Biochemist: The target is bacterial UDP-N-acetylglucosamine kinase: MYSLNTEHFLYPEYKKIVFKTVGIRGAENEDKKIIIIAGPNGAGKTTFALEYLPKEASCPVFVNADLIAFGISPLIPEAEDFHAGRLMLEEIKRHAQGGESFAFETTLSGRTYAYMIPKWQRMGYKINLIFLYLPEVALAIERVKNRVRQGGHNVLEQVIIRRFEKGWYNFLNIYKPLADAWILFDNSGEKPTLLEEGKKE

The starting minibinder is: MLKEILELLRKINSKENPSKEEIDRDYEIFESAYIIFEKKLEDYEKNGGDEKEGKILLDQFGEFEDLFRLFMFKHL

The two are predicted to dock like this:
Amino acid sequence: MYSLNTEHFLYPEYKKIVFKTVGIRGAENEDKKIIIIAGPNGAGKTTFALEYLPKEASCPVFVNADLIAFGISPLIPEAEDFHAGRLMLEEIKRHAQGGESFAFETTLSGRTYAYMIPKWQRMGYKINLIFLYLPEVALAIERVKNRVRQGGHNVLEQVIIRRFEKGWYNFLNIYKPLADAWILFDNSGEKPTLLEEGKKE
Amino acid sequence: MLKEILELLRKINSKENPSKEEIDRDYEIFESAYIIFEKKLEDYEKNGGDEKEGKILLDQFGEFEDLFRLFMFKHL
Repeated sequence: MYSLNTEHFLYPEYKKIVFKTVGIRGAENEDKKIIIIAGPNGAGKTTFALEYLPKEASCPVFVNADLIAFGISPLIPEAEDFHAGRLMLEEIKRHAQGGESFAFETTLSGRTYAYMIPKWQRMGYKINLIFLYLPEVALAIERVKNRVRQGGHNVLEQVIIRRFEKGWYNFLNIYKPLADAWILFDNSGEKPTLLEEGKKE
Repeated sequence: MLKEILELLRKINSKENPSKEEIDRDYEIFESAYIIFEKKLEDYEKNGGDEKEGKILLDQFGEFEDLFRLFMFKHL
């Protein structure tokens, strides 16, 4: 369970770290950015994006395949996950072609974004990566189960496990070196805890 | 069967400058492949099975997802 609480006594320091990493203030707000919110299923990516980015980041657009799938076919979500993934990528491409800053979430369990990121960088985008870490896959499974009880999307347990493992491996070995800036949070508790941060030299 | 499906999808993604008609037909092939993978995953979850075979199936589905995402990025 996690949340970004504006009344938390560490909020000013947490806010400063995110501003530094994602370039929220001053001249950094004038650069166009793509913010990738990454982590396993159940890591709290959507809540982080919805509660934090509109308020604290100069990023007016958030693209989320699970939210799109729910709106397109709430009665048959599994059958429409295929099409929701397509629509998500169409939205991402539209915003990138328009030169807008935007954010999206992913498990990073696949390698396709390694193809996309260099292309966005050549278009002038700064790629900021936020990874929400969970120490155990059992927590990811539990959080997905709770999400389903609240009307969210289900993900098969074995798929959660595979994405948990692949996403972490890919973050460390593929995506962290590609990103312009990155930040790693432990999101297993009530609040995110900073583990590491860095920039491409 | 899944191996042959993935090989077909890889060939689709290797095309340079496909026509709009080719893209539409290839999208339908990806959709049909998704239905097959979805059924295989559901059957494995329901009936269980050999852990090694399950890992192969999950890796194959992961590759399908990457191939489809790349197809959509290139052509949609």

All structures and binding effects here are computed, not measured.

The first step is L76M. What does it do?

Structural biologist: The binder's terminal Leu76 rests against target Arg86, and its backbone hydrogen-bonds to target Lys93. With methionine, predicted affinity is lower. Met76 only grazes those residues, and binder Arg69 loses contact with target Tyr113, so leucine may seat this end better.

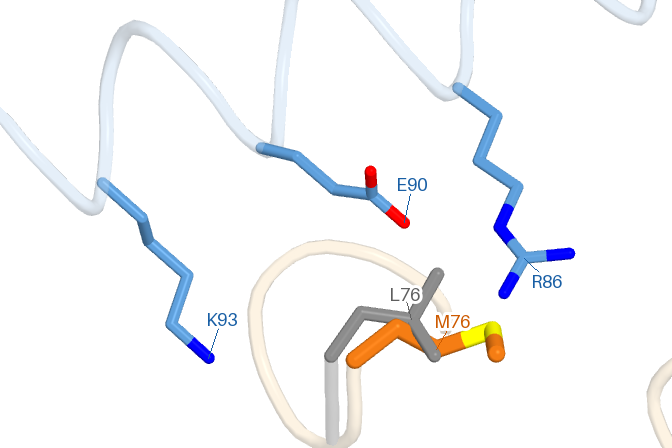
L76M beside target Arg86, Glu90 and Lys93, with the old side chain gray, the new one orange and target residues blue. The close-ups each come from a single predicted structure, whose polar contacts are dashed; some don't hold up in repeat predictions, and the text doesn't count them.

Biochemist: Back on the starting design, what about E31L in helix 2?

Structural biologist: Glu31 lies against target Phe82 and hydrogen-bonds to target His83. The mutation brings a large predicted loss, with no reliable placement of the binder. Leucine's side chain cannot hydrogen-bond, which probably matters here.

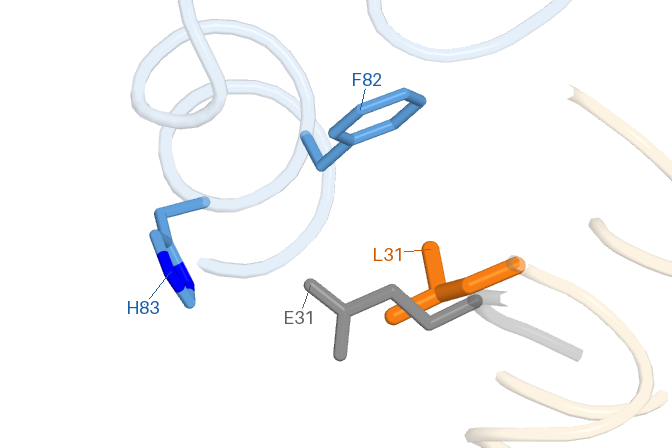
E31L with target Phe82 and His83.

Biochemist: And L41E, further along that helix?

Structural biologist: Leu41 only brushes target Leu156. Predicted affinity is far lower, and the binding mode becomes uncertain. So slight a contact hardly explains this, though a charge may be costly beside a hydrophobic patch.

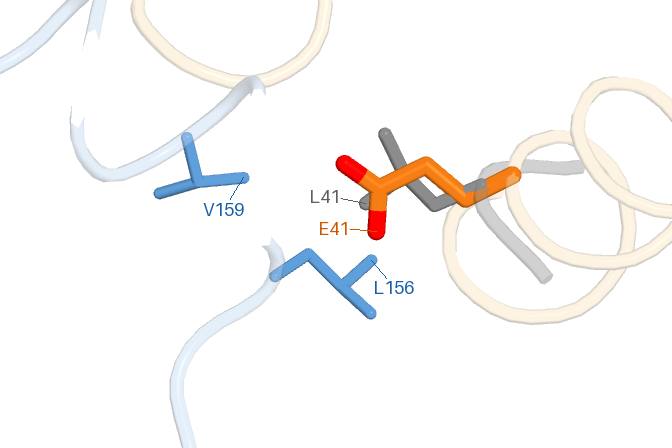
L41E laid onto the earlier design's pose, near target Leu156 and Val159.

Biochemist: How does M72V fare in helix 3?

Structural biologist: Met72 lies along a target helix, touching Gly85, Arg86 and Leu89. Valine gives a large predicted gain, and this becomes the working design. Val72 meets target Leu89 and Glu90, and its backbone hydrogen-bonds to Lys93. Binder Phe68 now reaches target Arg86, and binder Glu38 reaches target Glu78, although binder Glu42 also nears that like charge. The shorter side chain probably lets the helices settle closer.

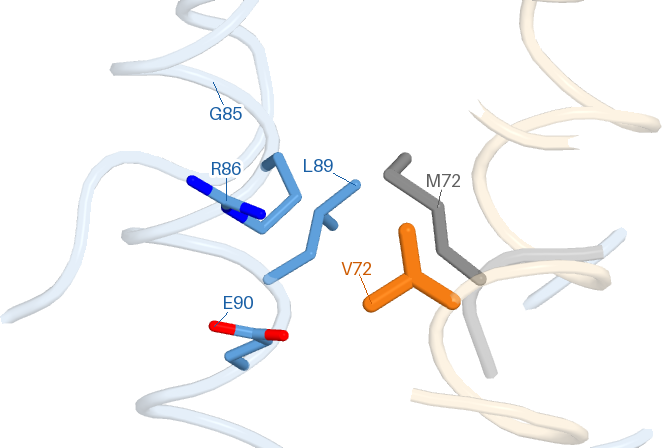
M72V among target Gly85, Arg86, Leu89 and Glu90.

Biochemist: What about F68W, one helical turn away?

Structural biologist: Phe68 sits against target Phe82, Arg86 and Leu89. Predicted affinity is essentially unchanged, so phenylalanine stays. Tryptophan keeps those contacts and adds target Gly85, but binder Tyr27 and Glu31 lose their hydrogen bonds to target His83. The effects may cancel.

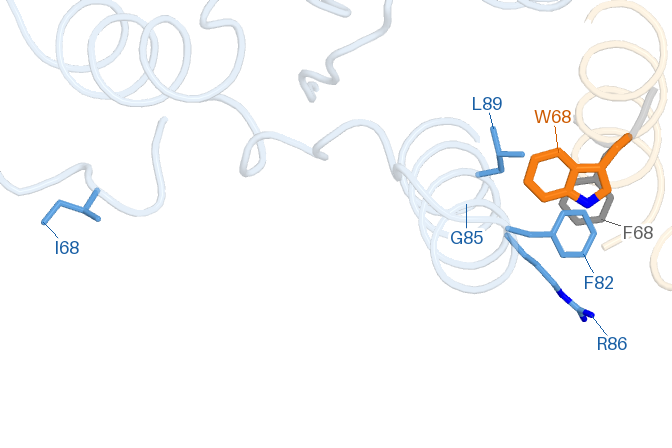
F68W with target Phe82, Gly85, Arg86 and Leu89.

Biochemist: And V72W?

Structural biologist: Val72 touches target Leu89 and Glu90, with its backbone bonded to Lys93. The predicted loss is large, and no dependable complex emerges. Tryptophan is probably too bulky for a site that favors valine over methionine.

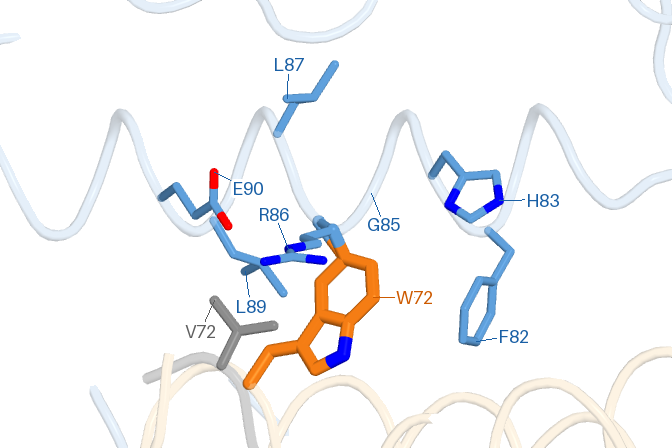
V72W beside target residues including Phe82, Arg86, Leu89 and Glu90.

Biochemist: What happens with D66H, also in helix 3?

Structural biologist: Asp66 touches target Gly110 and hydrogen-bonds to the backbone of target Arg111 and Thr112, as well as the Thr112 side chain. Histidine lowers predicted affinity. The binder sits differently, and His66 finds no lasting partner. Aspartate likely caps the start of that target helix, where exposed backbone amides suit a small, negative group.

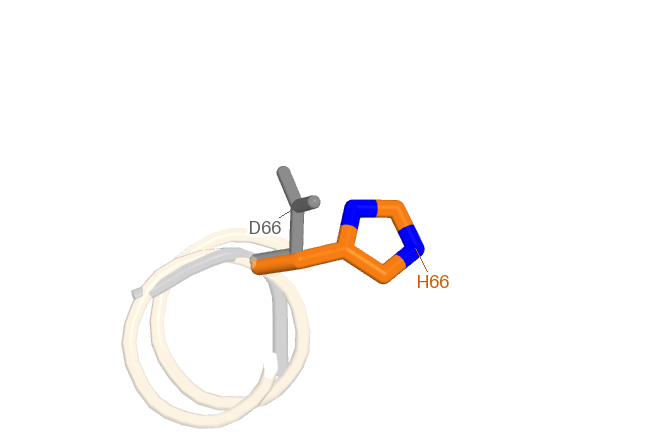
D66H with the old binder laid onto the new pose and no target residue close enough to draw.

Biochemist: What about D59A, earlier in the same helix?

Structural biologist: Asp59 forms a salt bridge with target Arg162. With alanine, predicted affinity is much lower, and the binder cannot be placed with confidence. Losing the charge pair plausibly frees this end of the helix.

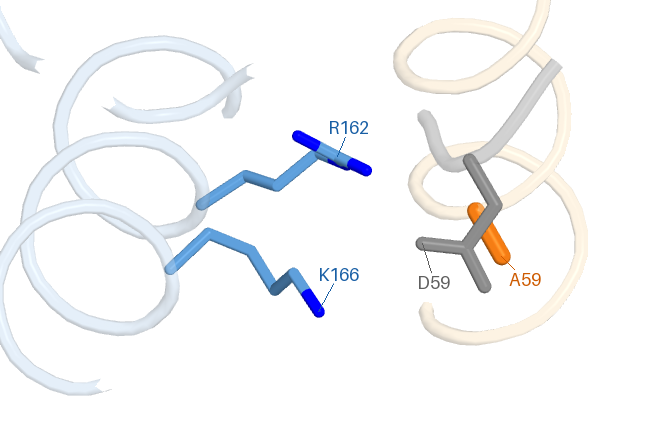
D59A near target Arg162 and Lys166.

Biochemist: And E45D in helix 2?

Structural biologist: Glu45 contacts target Leu156 and Glu157 and hydrogen-bonds to the latter's backbone. This step is a predicted gain, so E45D joins M72V in the working design. Asp45 touches only Leu156, and the backbone of binder Asp66 loses its hydrogen bond to target Thr112. The contacts don't explain the gain, though drawing a negative charge away from Glu157 might help.

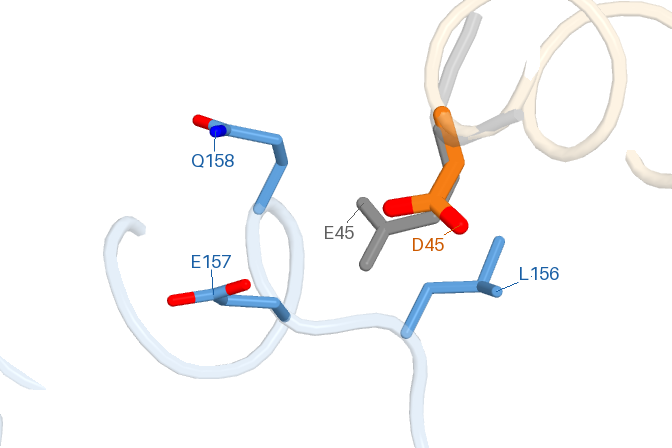
E45D beside target Leu156, Glu157 and Gln158.

Biochemist: What does H75F do at the end of helix 3?

Structural biologist: His75 scarcely reaches target Lys93. Predicted affinity stays about level, and the mutation is set aside. Phe75 is just as peripheral, which may be why. Elsewhere, binder Tyr34 gains a hydrogen bond to the backbone of target Gly71, and binder Asp66 regains its backbone bond to target Thr112, without evident benefit.

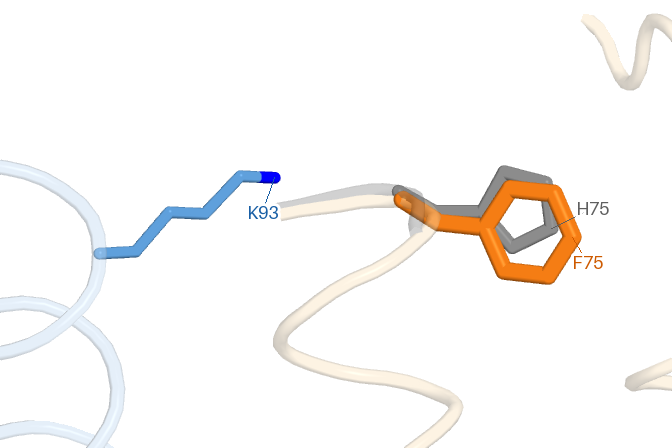
H75F next to target Lys93.

Biochemist: How about E31L/L58E/F68A together?

Structural biologist: Glu31 engages target Phe82 and His83. Leu58, in helix 3, lies against target Gln158 and Val159, its backbone bonded to Arg162, while Phe68 covers target Phe82, Arg86 and Leu89. The result is a large predicted loss, with the binder in another orientation. Leu31 now meets target Leu89, Thr112, Tyr113 and Met116, Glu58 forms salt bridges with target Arg162 and Arg163, and Ala68 skims target Thr112. These contacts apparently cannot replace the original fit. E31L was unfavorable alone, but the others' shares are unknown.

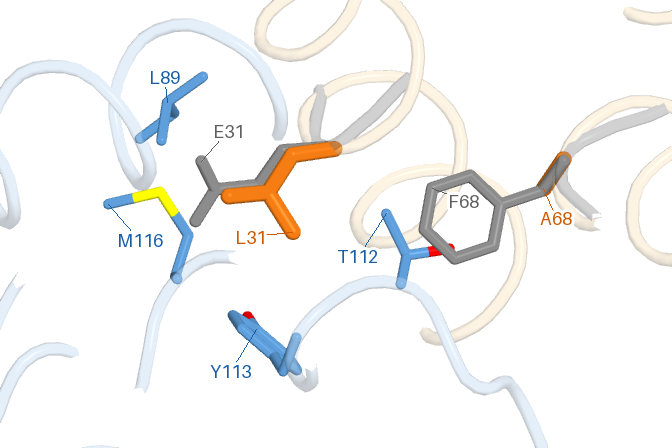
E31L/F68A with the old binder laid onto the new pose, near target Leu89, Thr112, Tyr113 and Met116.

Biochemist: And E38M, in helix 2?

Structural biologist: Glu38 rests against target Glu78. There is no real change in predicted affinity, so glutamate remains. Methionine makes the same contact without the charge, suggesting that any repulsion here costs little.

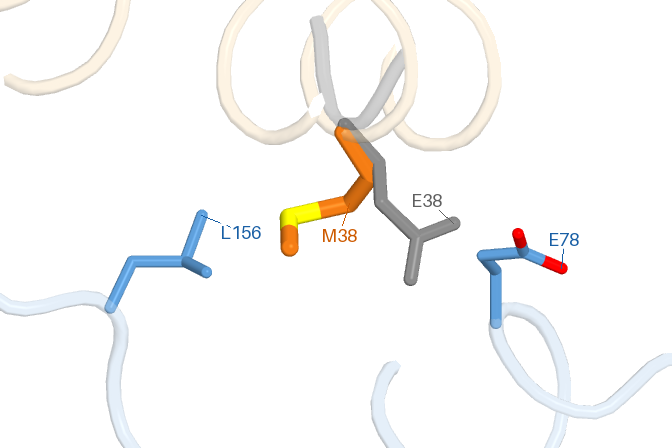
E38M with target Glu78 and Leu156.

Biochemist: What comes of D66W/V72D/F73S, all in helix 3?

Structural biologist: Asp66 hydrogen-bonds to target Arg111 and Thr112, and Val72 touches target Leu89 and Glu90. Phe73 nestles among target Leu89, Ile92, Lys93, Thr112, Tyr113, Met116 and Trp120. Predicted affinity falls far lower, leaving no trustworthy arrangement. The mutations remove the likely helix cap, put an acid beside target Glu90 and take a ring out of a largely hydrophobic pocket. Any of these could contribute.

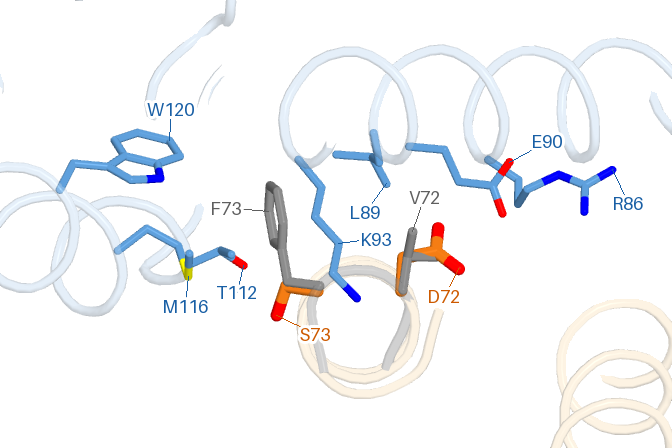
V72D/F73S laid onto the earlier design's pose, among target residues including Leu89, Glu90, Lys93, Met116 and Trp120.

Biochemist: And D66A by itself?

Structural biologist: Asp66 holds the target's Gly110 to Thr112 stretch through packing and hydrogen bonds. Alanine causes a large predicted loss, and the complex is poorly defined. Since both a small replacement and the larger histidine fare worse, the carboxylate probably matters more than size alone.

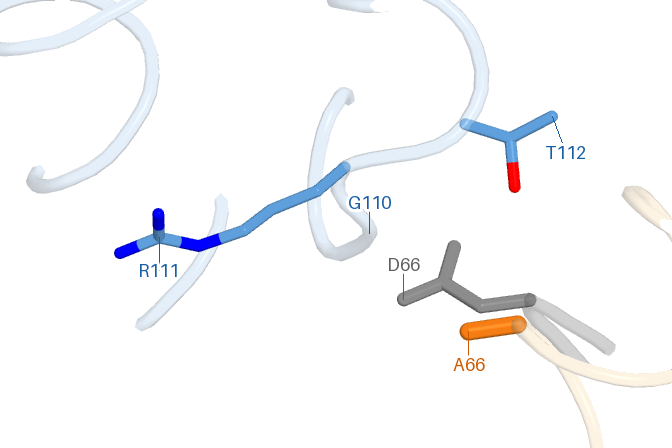
D66A beside target Gly110, Arg111 and Thr112.

Biochemist: What about L70M/H75F/L76M?

Structural biologist: Leu70, in helix 3, contacts target Thr112 and Tyr115. His75 grazes target Lys93, and Leu76 lies against target Arg86 and Glu90. Predicted affinity is higher, and all three mutations enter the working design. Met70 keeps the same partners, Phe75 still only grazes Lys93, and Met76 retains just Arg86, so the contacts offer no clear explanation. Flexible Met70 may fit Tyr115 better, but it never appears alone. H75F alone was neutral and L76M was unfavorable in the starting design, so the credit belongs to the combination.

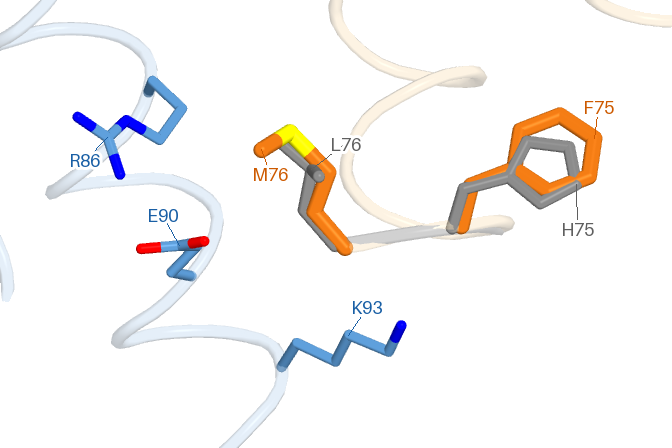
H75F/L76M near target Arg86, Glu90 and Lys93.

Biochemist: Which design comes out best overall?

Structural biologist: The one carrying E45D/L70M/M72V/H75F/L76M, with a confidently modelled interface and far higher predicted affinity than the start: MLKEILELLRKINSKENPSKEEIDRDYEIFESAYIIFEKKLEDYDKNGGDEKEGKILLDQFGEFEDLFRMFVFKFM

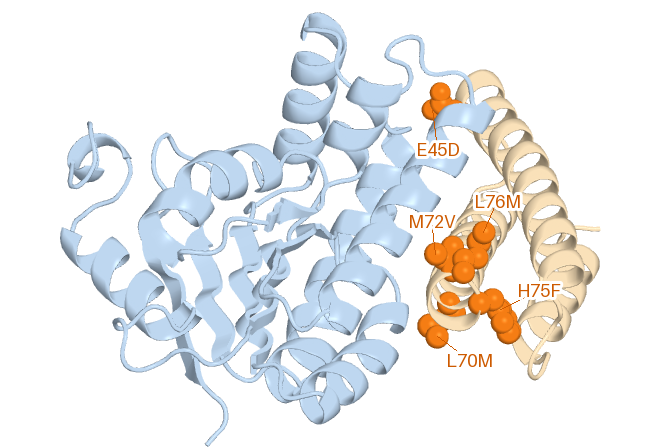
The whole final complex, with the target pale blue, the binder pale orange and side chains that differ from the start as orange spheres.

Biochemist: So what does this target want from a binder?

Structural biologist: The predictions favor a close-fitting hydrophobic face on helix 3. Compact Val72 sits against target Leu89, flanked by aromatic Phe68 near target Phe82 and Phe73 near target Met116, although Phe73's contribution is never isolated. Met70, Phe75 and Met76 are favored as a set.

They also favor well-placed acids on the binder: Asp66 at target Arg111 and Thr112, Asp59 opposite target Arg162, Glu31 at target His83, and the short Asp45 beside target Leu156. Binder Glu65 pairs with target Arg163, and binder Tyr27, Phe30 and Tyr34 gather around target Phe82, but these positions are never varied.

The predictions argue against bulk at binder position 72, an acid at 41, and removing the carboxylates at 31, 59 or 66.